Nanobody design against a YybH family protein

The binder covers a surface of a YybH family protein from Bacilli where a helix lies beside beta strands and short loops. All effects on binding described here are estimated from computed structures, and none has been tested experimentally.

Target sequence: MSNKYKNLDILEDYIMRINTHDFKQVNEILTKKSLFIFTDQICSTPNEIQNYFENAWIEIRDEVYAANEVRLLFEDNHTKVYTYIYEYSGYDCNDQYVKGKGKATNVFCKIDGSWKLVHEHLSSF

Starting nanobody, the first parent: QVQLVESGGGLVQVGGSLRLSCVVSGSNFERSIVGWYRQAPGKRREMVADIFPFGKTRYAGSVKGRFTISRDNAKKTSYLQMNNVKPEDTGVYYCRLVSIGFYWGQGTQVTVSS

The two are predicted to dock like this:
């Protein structure tokens, strides 16, 4: 258990950036070819990814996003693969507290000395 | 391993004030969301307040304007300032850390008396 947490700095950084609710923060760790498969659509361009995140933050105000039950499935000097249970909570347009969860896979690659999120796949329970 | 220790609970009169503290160890505190939840007997644990890494806050409607969450990253500590307390604020208050996963403290009892 403790060893998987020692290798989580990159995933922790991504989660922190999501929780800024500022796409510029998330975009710093993406590439032009990053691919997101969300539960309800595939986003394959920077503009599509930006729109998805920004719409999600509008639909769920003050969102807290968390990664639970994290597994580091694969690691070498240039690649890390995580799976986790994502959980979120916040407020909808009627100020009602809402929450949800699902499953996530993240693939990070080290590109030009920095770690980039190249793929995210989300699925329902 | 992440540990959260709450303190500052106790008996407080209606309309009074109380400050809760949560000291966190074993985590990258400054990059985490830290917050406070509470549970009254027979009720579900409910969100009270969260403070995000860069200082943004959110509050349950029932405490907005009365409670203030803050953090001191150097001391790895979160505070909940409870002002103008009401009987419905009675319960066990839990510190929560969101980092990789959720981590909970053991809780501290707050009892509001008239």
């Amino acid at each position: 258990m403790s060893n998987k947490y020692k290798n989580l700095d990159i995933l922790e950084d991504y989660i922190m950036r999501i929780n800024t609710h500022d796409f510029k923060q998330v975009n710093e760790i993406l590439t032009k070819k990053s691919l997101f498969i969300f539960t309800d659509q595939i986003c394959s361009t920077p503009n599509e990814i930006q729109n998805y995140f920004e719409n999600a933050w509008i639909e769920i105000r003050d969102e807290v996003y968390a990664a639970n039950e994290v597994r580091l499935l694969f690691e070498d000097n240039h690649t890390k693969v995580y799976t986790y249970i994502y959980e979120y909570s916040g407020y909808d347009c009627n100020d009602q507290y809402v929450k949800g969860k699902g499953k996530a896979t993240n693939v990070f690659c080290k590109i030009d000395g920095s770690w980039k999120l190249v793929h995210e796949h989300l699925s329902s329970f | 391993q992440v540990q959260l220790v709450e303190s500052g609970g106790g008996l407080v009169q209606v309309g009074g004030s109380l400050r809760l503290s949560c000291v966190v160890s074993g985590s990258n505190f400054e990059r985490s969301i830290v917050g406070w939840y509470r549970q009254a007997p027979g009720k579900r644990r409910e969100m009270v307040a969260d403070i995000f890494p860069f200082g943004k806050t959110r509050y349950a409607g029932s405490v907005k304007g009365r409670f203030t969450i803050s953090r001191d990253n150097a001391k790895k500590t979160s505070y909940l300032q409870m002002n103008n307390v009401k009987p419905e604020d009675t319960g066990v208050y839990y510190c929560r850390l969101v980092s990789i996963g959720f981590y909970w403290g053991q809780g501290t009892q707050v009892t509001v008396s008239s």

Residues are numbered sequentially along each chain, without an antibody numbering scheme.

Problem: What does Y103L in the binder's CDR3 do?

Solution: It is predicted to be deleterious, so the parent stays. Tyr103 only grazes target Tyr5, and leucine finds no steady partner. The cost may be indirect, as binder Arg31, Met47 and Phe52 each lose some packing.

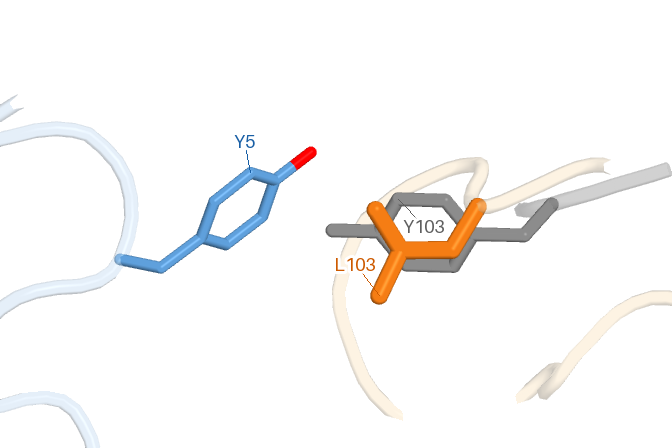
Y103L near target Tyr5, with the old side chain gray, the new one orange and target residues blue. The close-ups each come from a single predicted structure, whose polar contacts are dashed; the text counts only contacts that most of the models share.

Problem: How does G101I in CDR3 fare?

Solution: The design ranks far lower and is dropped. Gly101 forms a backbone hydrogen bond with target Ala67, whereas the isoleucine design has no reliable modeled pose. A branched side chain probably obstructs this close approach.

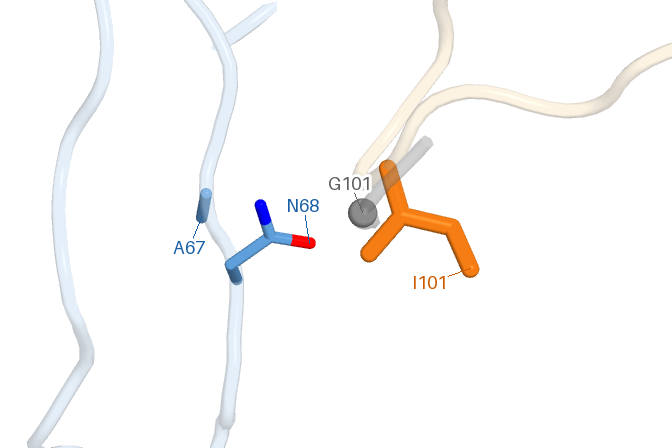
G101I beside target Ala67 and Asn68.

Problem: What follows from R58Y in CDR2?

Solution: A strongly deleterious effect is predicted, and the parent stands. Arg58 hydrogen-bonds to target Ser89 and the Asp62 backbone while resting against Val64. With tyrosine the binder cannot be placed confidently, perhaps because a rigid ring cannot bend as arginine does.

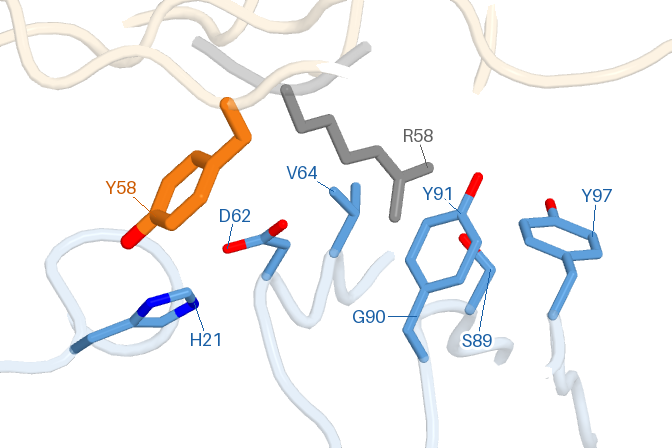
R58Y among target Asp62, Val64, Ser89 and Tyr91.

Problem: What if R31K in CDR1 is combined with R58S?

Solution: This design ranks far higher and becomes the parent. Lys31 stays against target Met16 but here lacks arginine's salt bridge to Asp13. Ser58 gives up target Ser89 and Val64 and hydrogen-bonds to Asp62, a natural partner for a hydroxyl. Binder Ile100 gains a backbone bond to target Ala67, while binder Ser99 loses its bond to target Glu12. Neither change can be credited alone.

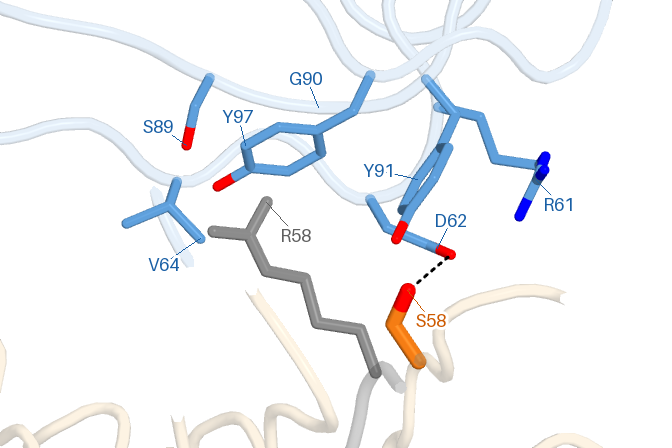
R58S with target Asp62, Val64 and Ser89.

Problem: How do K31W and S58Y perform together?

Solution: The pair is predicted to be strongly deleterious and is discarded. The parent's contacts with target Met16 and Asp62 give way to an uncertain pose. Tyrosine at 58 is suspect after R58Y, but tryptophan may contribute.

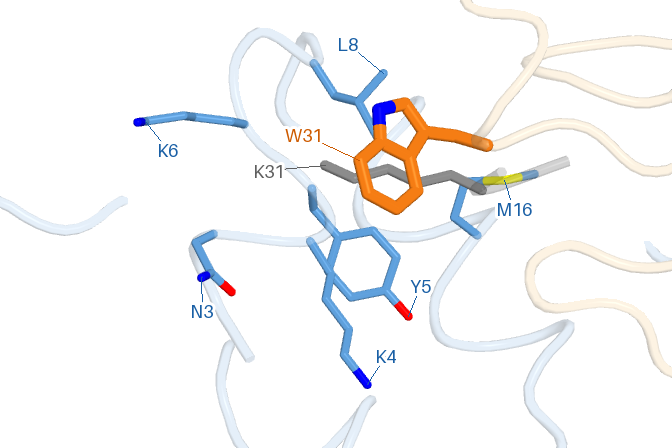
K31W near target Tyr5, Leu8 and Met16.

Problem: What is the effect of F52K in CDR2?

Solution: It ranks far lower, so Phe52 stays. The ring lies against target His21, Asp62, Glu63 and Val64, and no dependable complex emerges with lysine. A flexible, charged chain seems a poor substitute for a flat ring, even near acidic residues.

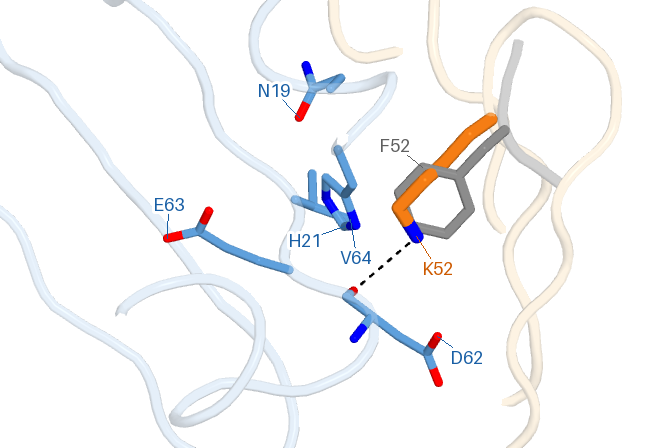
F52K among target His21, Asp62, Glu63 and Val64.

Problem: What does G101P do?

Solution: Proline is predicted to be highly deleterious and is not kept. In this parent Gly101 only brushes target Ala66, Ala67 and Asn68, yet replacing it leaves the pose unresolved. Proline restricts the backbone and lacks an amide hydrogen, which may hinder pairing with that strand.

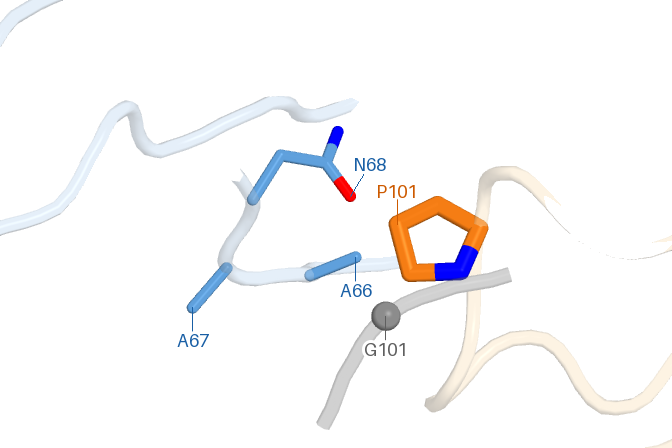
G101P laid onto the parent's pose beside target Ala66, Ala67 and Asn68.

Problem: Where does a design with S58N and G101A rank?

Solution: Far lower, leaving the parent in place. Asn58 keeps a hydrogen bond to target Asp62 and adds one to Arg61, and Ala101 meets target Asn68. However, the binder shifts, and CDR2 loses contacts with target Thr20, His21 and Glu63. Either change could be responsible.

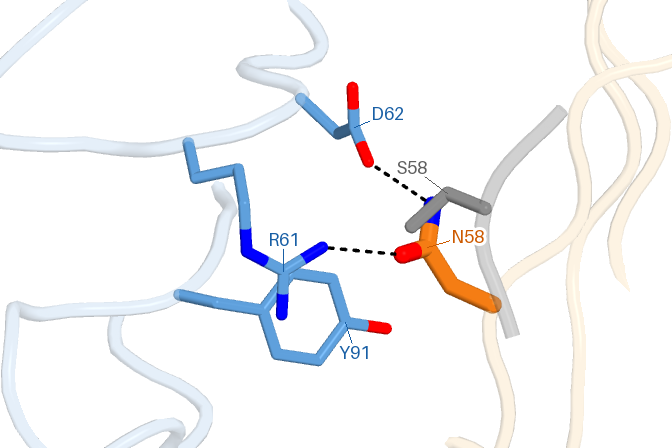
S58N with target Arg61, Asp62 and Tyr91.

Problem: What happens with I100A in CDR3?

Solution: The change is predicted to be beneficial and is carried forward. Alanine gives up isoleucine's contact with target Leu8 but retains Glu12 and the backbone bond to Ala67. Binder Val98 now meets target Ala66, and the backbone of binder Phe102 bonds to target Asn68. Less bulk may let the loop settle along the strand.

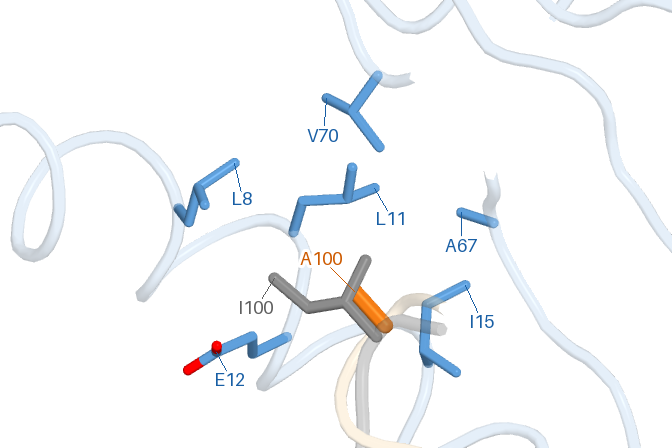
I100A near target Leu8, Glu12 and Ala67.

Problem: How does F52S compare with this parent?

Solution: It ranks far lower and is set aside. Phe52 spans target His21 and Asp62 through Val64, whereas serine yields no trustworthy pose. Together with F52K, this suggests that the ring's broad packing matters.

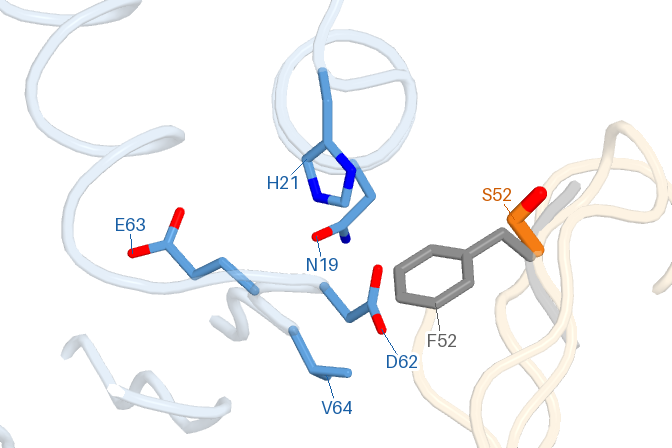
F52S laid onto the parent's pose near target His21, Asp62 and Val64.

Problem: What comes of K56N in CDR2?

Solution: A deleterious effect is predicted, so Lys56 remains. Lysine hydrogen-bonds to target His21, while asparagine makes no lasting contact, probably because it is too short.

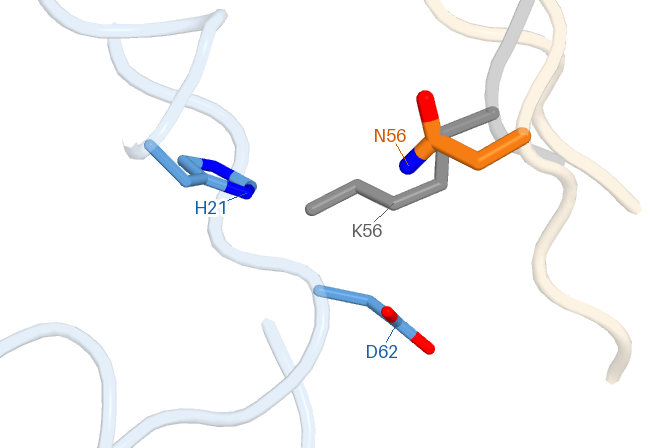
K56N beside target His21 and Asp62.

Problem: What does K31L do?

Solution: It is predicted to be neutral, and the parent is retained. Leucine keeps target Met16 and also reaches Lys4, Tyr5 and Leu8. The added packing brings no evident gain, and the contacts do not explain why.

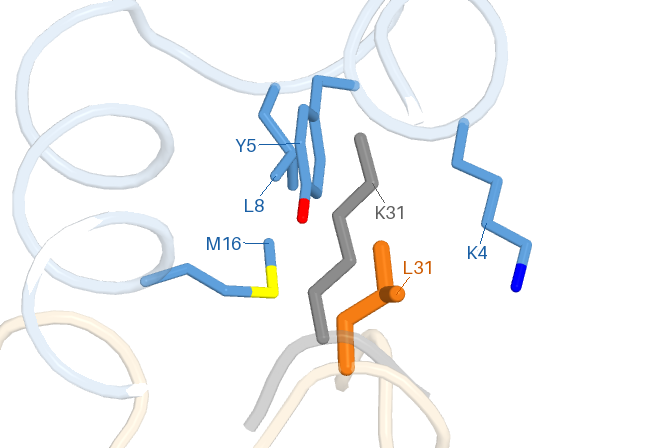
K31L with target Lys4, Tyr5, Leu8 and Met16.

Problem: How does I33V in CDR1 fare?

Solution: The design ranks higher and becomes the parent. Both side chains sit against target Asn19 and Val64, so the contacts leave the gain unexplained. Valine may simply fit the space more comfortably.

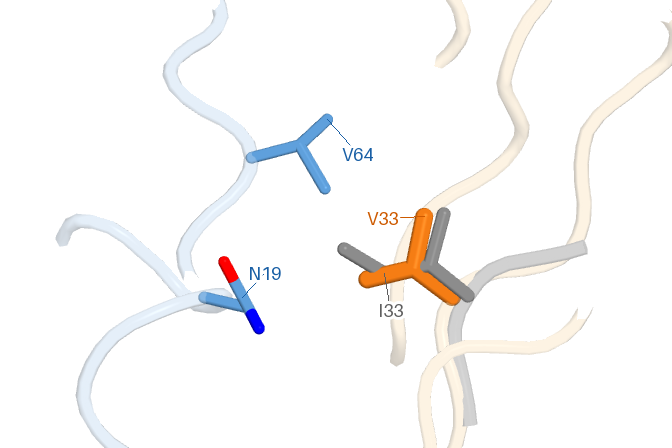
I33V beside target Asn19 and Val64.

Problem: What is the effect of Y59V in CDR2?

Solution: The prediction is neutral, and Tyr59 stays. Either residue only skims target Tyr91, suggesting a peripheral position. Some contacts rearrange, with binder Pro53 trading target Met16 for Thr20.

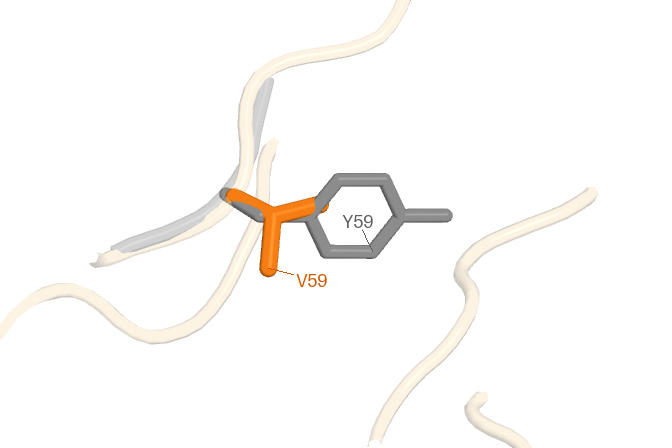
Y59V, with no target residue near enough to be drawn.

Problem: What happens with S58W?

Solution: It ranks far lower and is dropped. Tryptophan lies against target Arg61, Asp62 and Tyr91 but forfeits serine's hydrogen bond to Asp62. Binder Phe52 and Pro53 also lose target Asn19 and Met16, respectively, so the large ring may disturb how CDR2 sits.

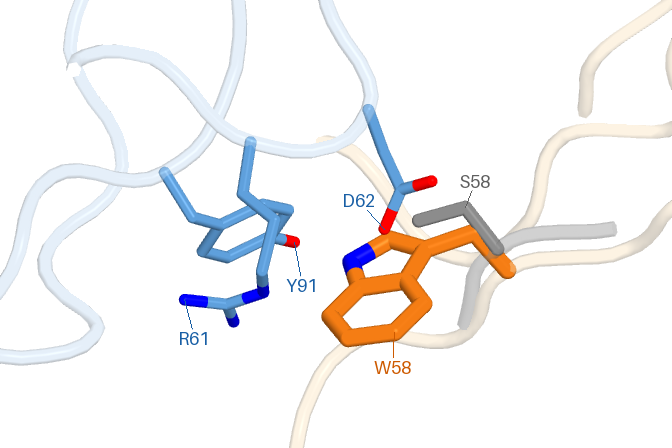
S58W among target Arg61, Asp62 and Tyr91.

Problem: What follows from V33A?

Solution: It is predicted to be strongly deleterious, so Val33 stays. The pose moves, and alanine touches target Met16 instead of Asn19 and Val64. A methyl group is apparently too small to bridge those two residues.

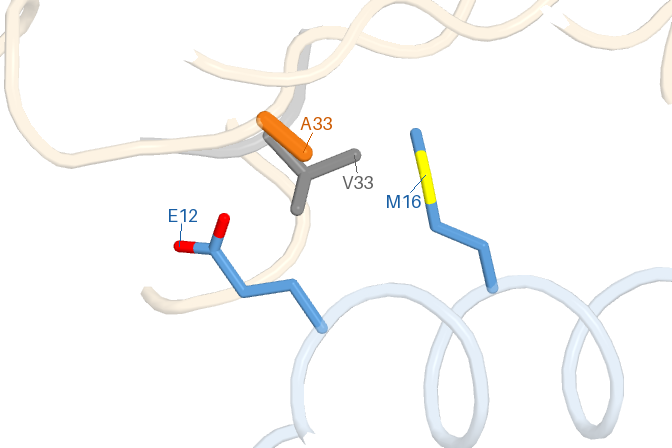
V33A near target Glu12 and Met16, with the parent laid onto the new pose.

Problem: How does R96N in CDR3 perform?

Solution: The design ranks far lower and is not adopted. Arg96 makes only glancing contact with target Val64, and asparagine has no steady partner. Binder Val33, Tyr37 and Phe52 all lose contacts, hinting that arginine supports the interface indirectly.

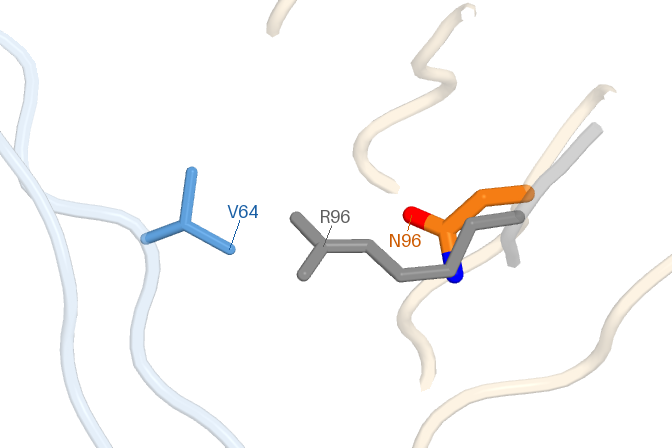
R96N near target Val64.

The best design overall carries R31K, I33V, R58S and I100A. It ranks far higher than the start, and its interface is predicted with confidence.

Final sequence: QVQLVESGGGLVQVGGSLRLSCVVSGSNFEKSVVGWYRQAPGKRREMVADIFPFGKTSYAGSVKGRFTISRDNAKKTSYLQMNNVKPEDTGVYYCRLVSAGFYWGQGTQVTVSS

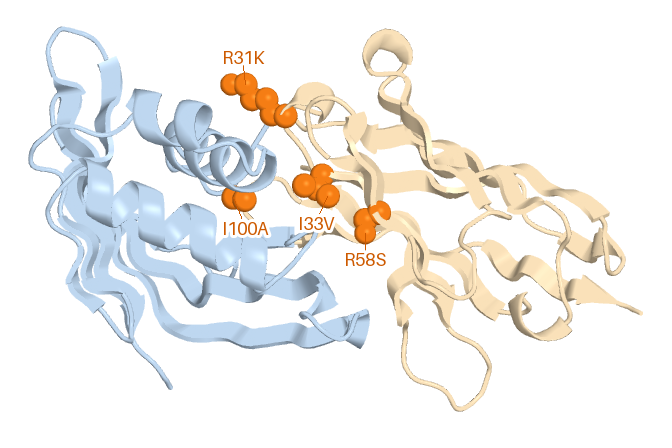
The final complex, with the target pale blue, the binder pale orange and side chains that differ from the start as orange spheres.

Against this target, the predictions favor a CDR2 with aromatic Phe52 spread over target Asn19, His21 and Asp62 through Val64, and a long hydrogen-bond donor, Lys56, reaching target His21. They favor a small polar serine at binder position 58, facing target Asp62, although it arrives only together with Lys31. At binder position 33, valine suits target Asn19 and Val64 better than a larger isoleucine or smaller alanine. Framework Tyr37 and Met47 meet target Tyr97, but are never varied.

In CDR3, the predictions favor small Ala100 and Gly101, whose backbones pair with target Ala67, along with keeping Arg96 and Tyr103. Binder positions 31 and 59 tolerate leucine and valine, respectively. The changes to avoid, by these estimates, are aromatic rings at 58, isoleucine or proline at 101, lysine or serine at 52, asparagine at 56 and alanine at 33.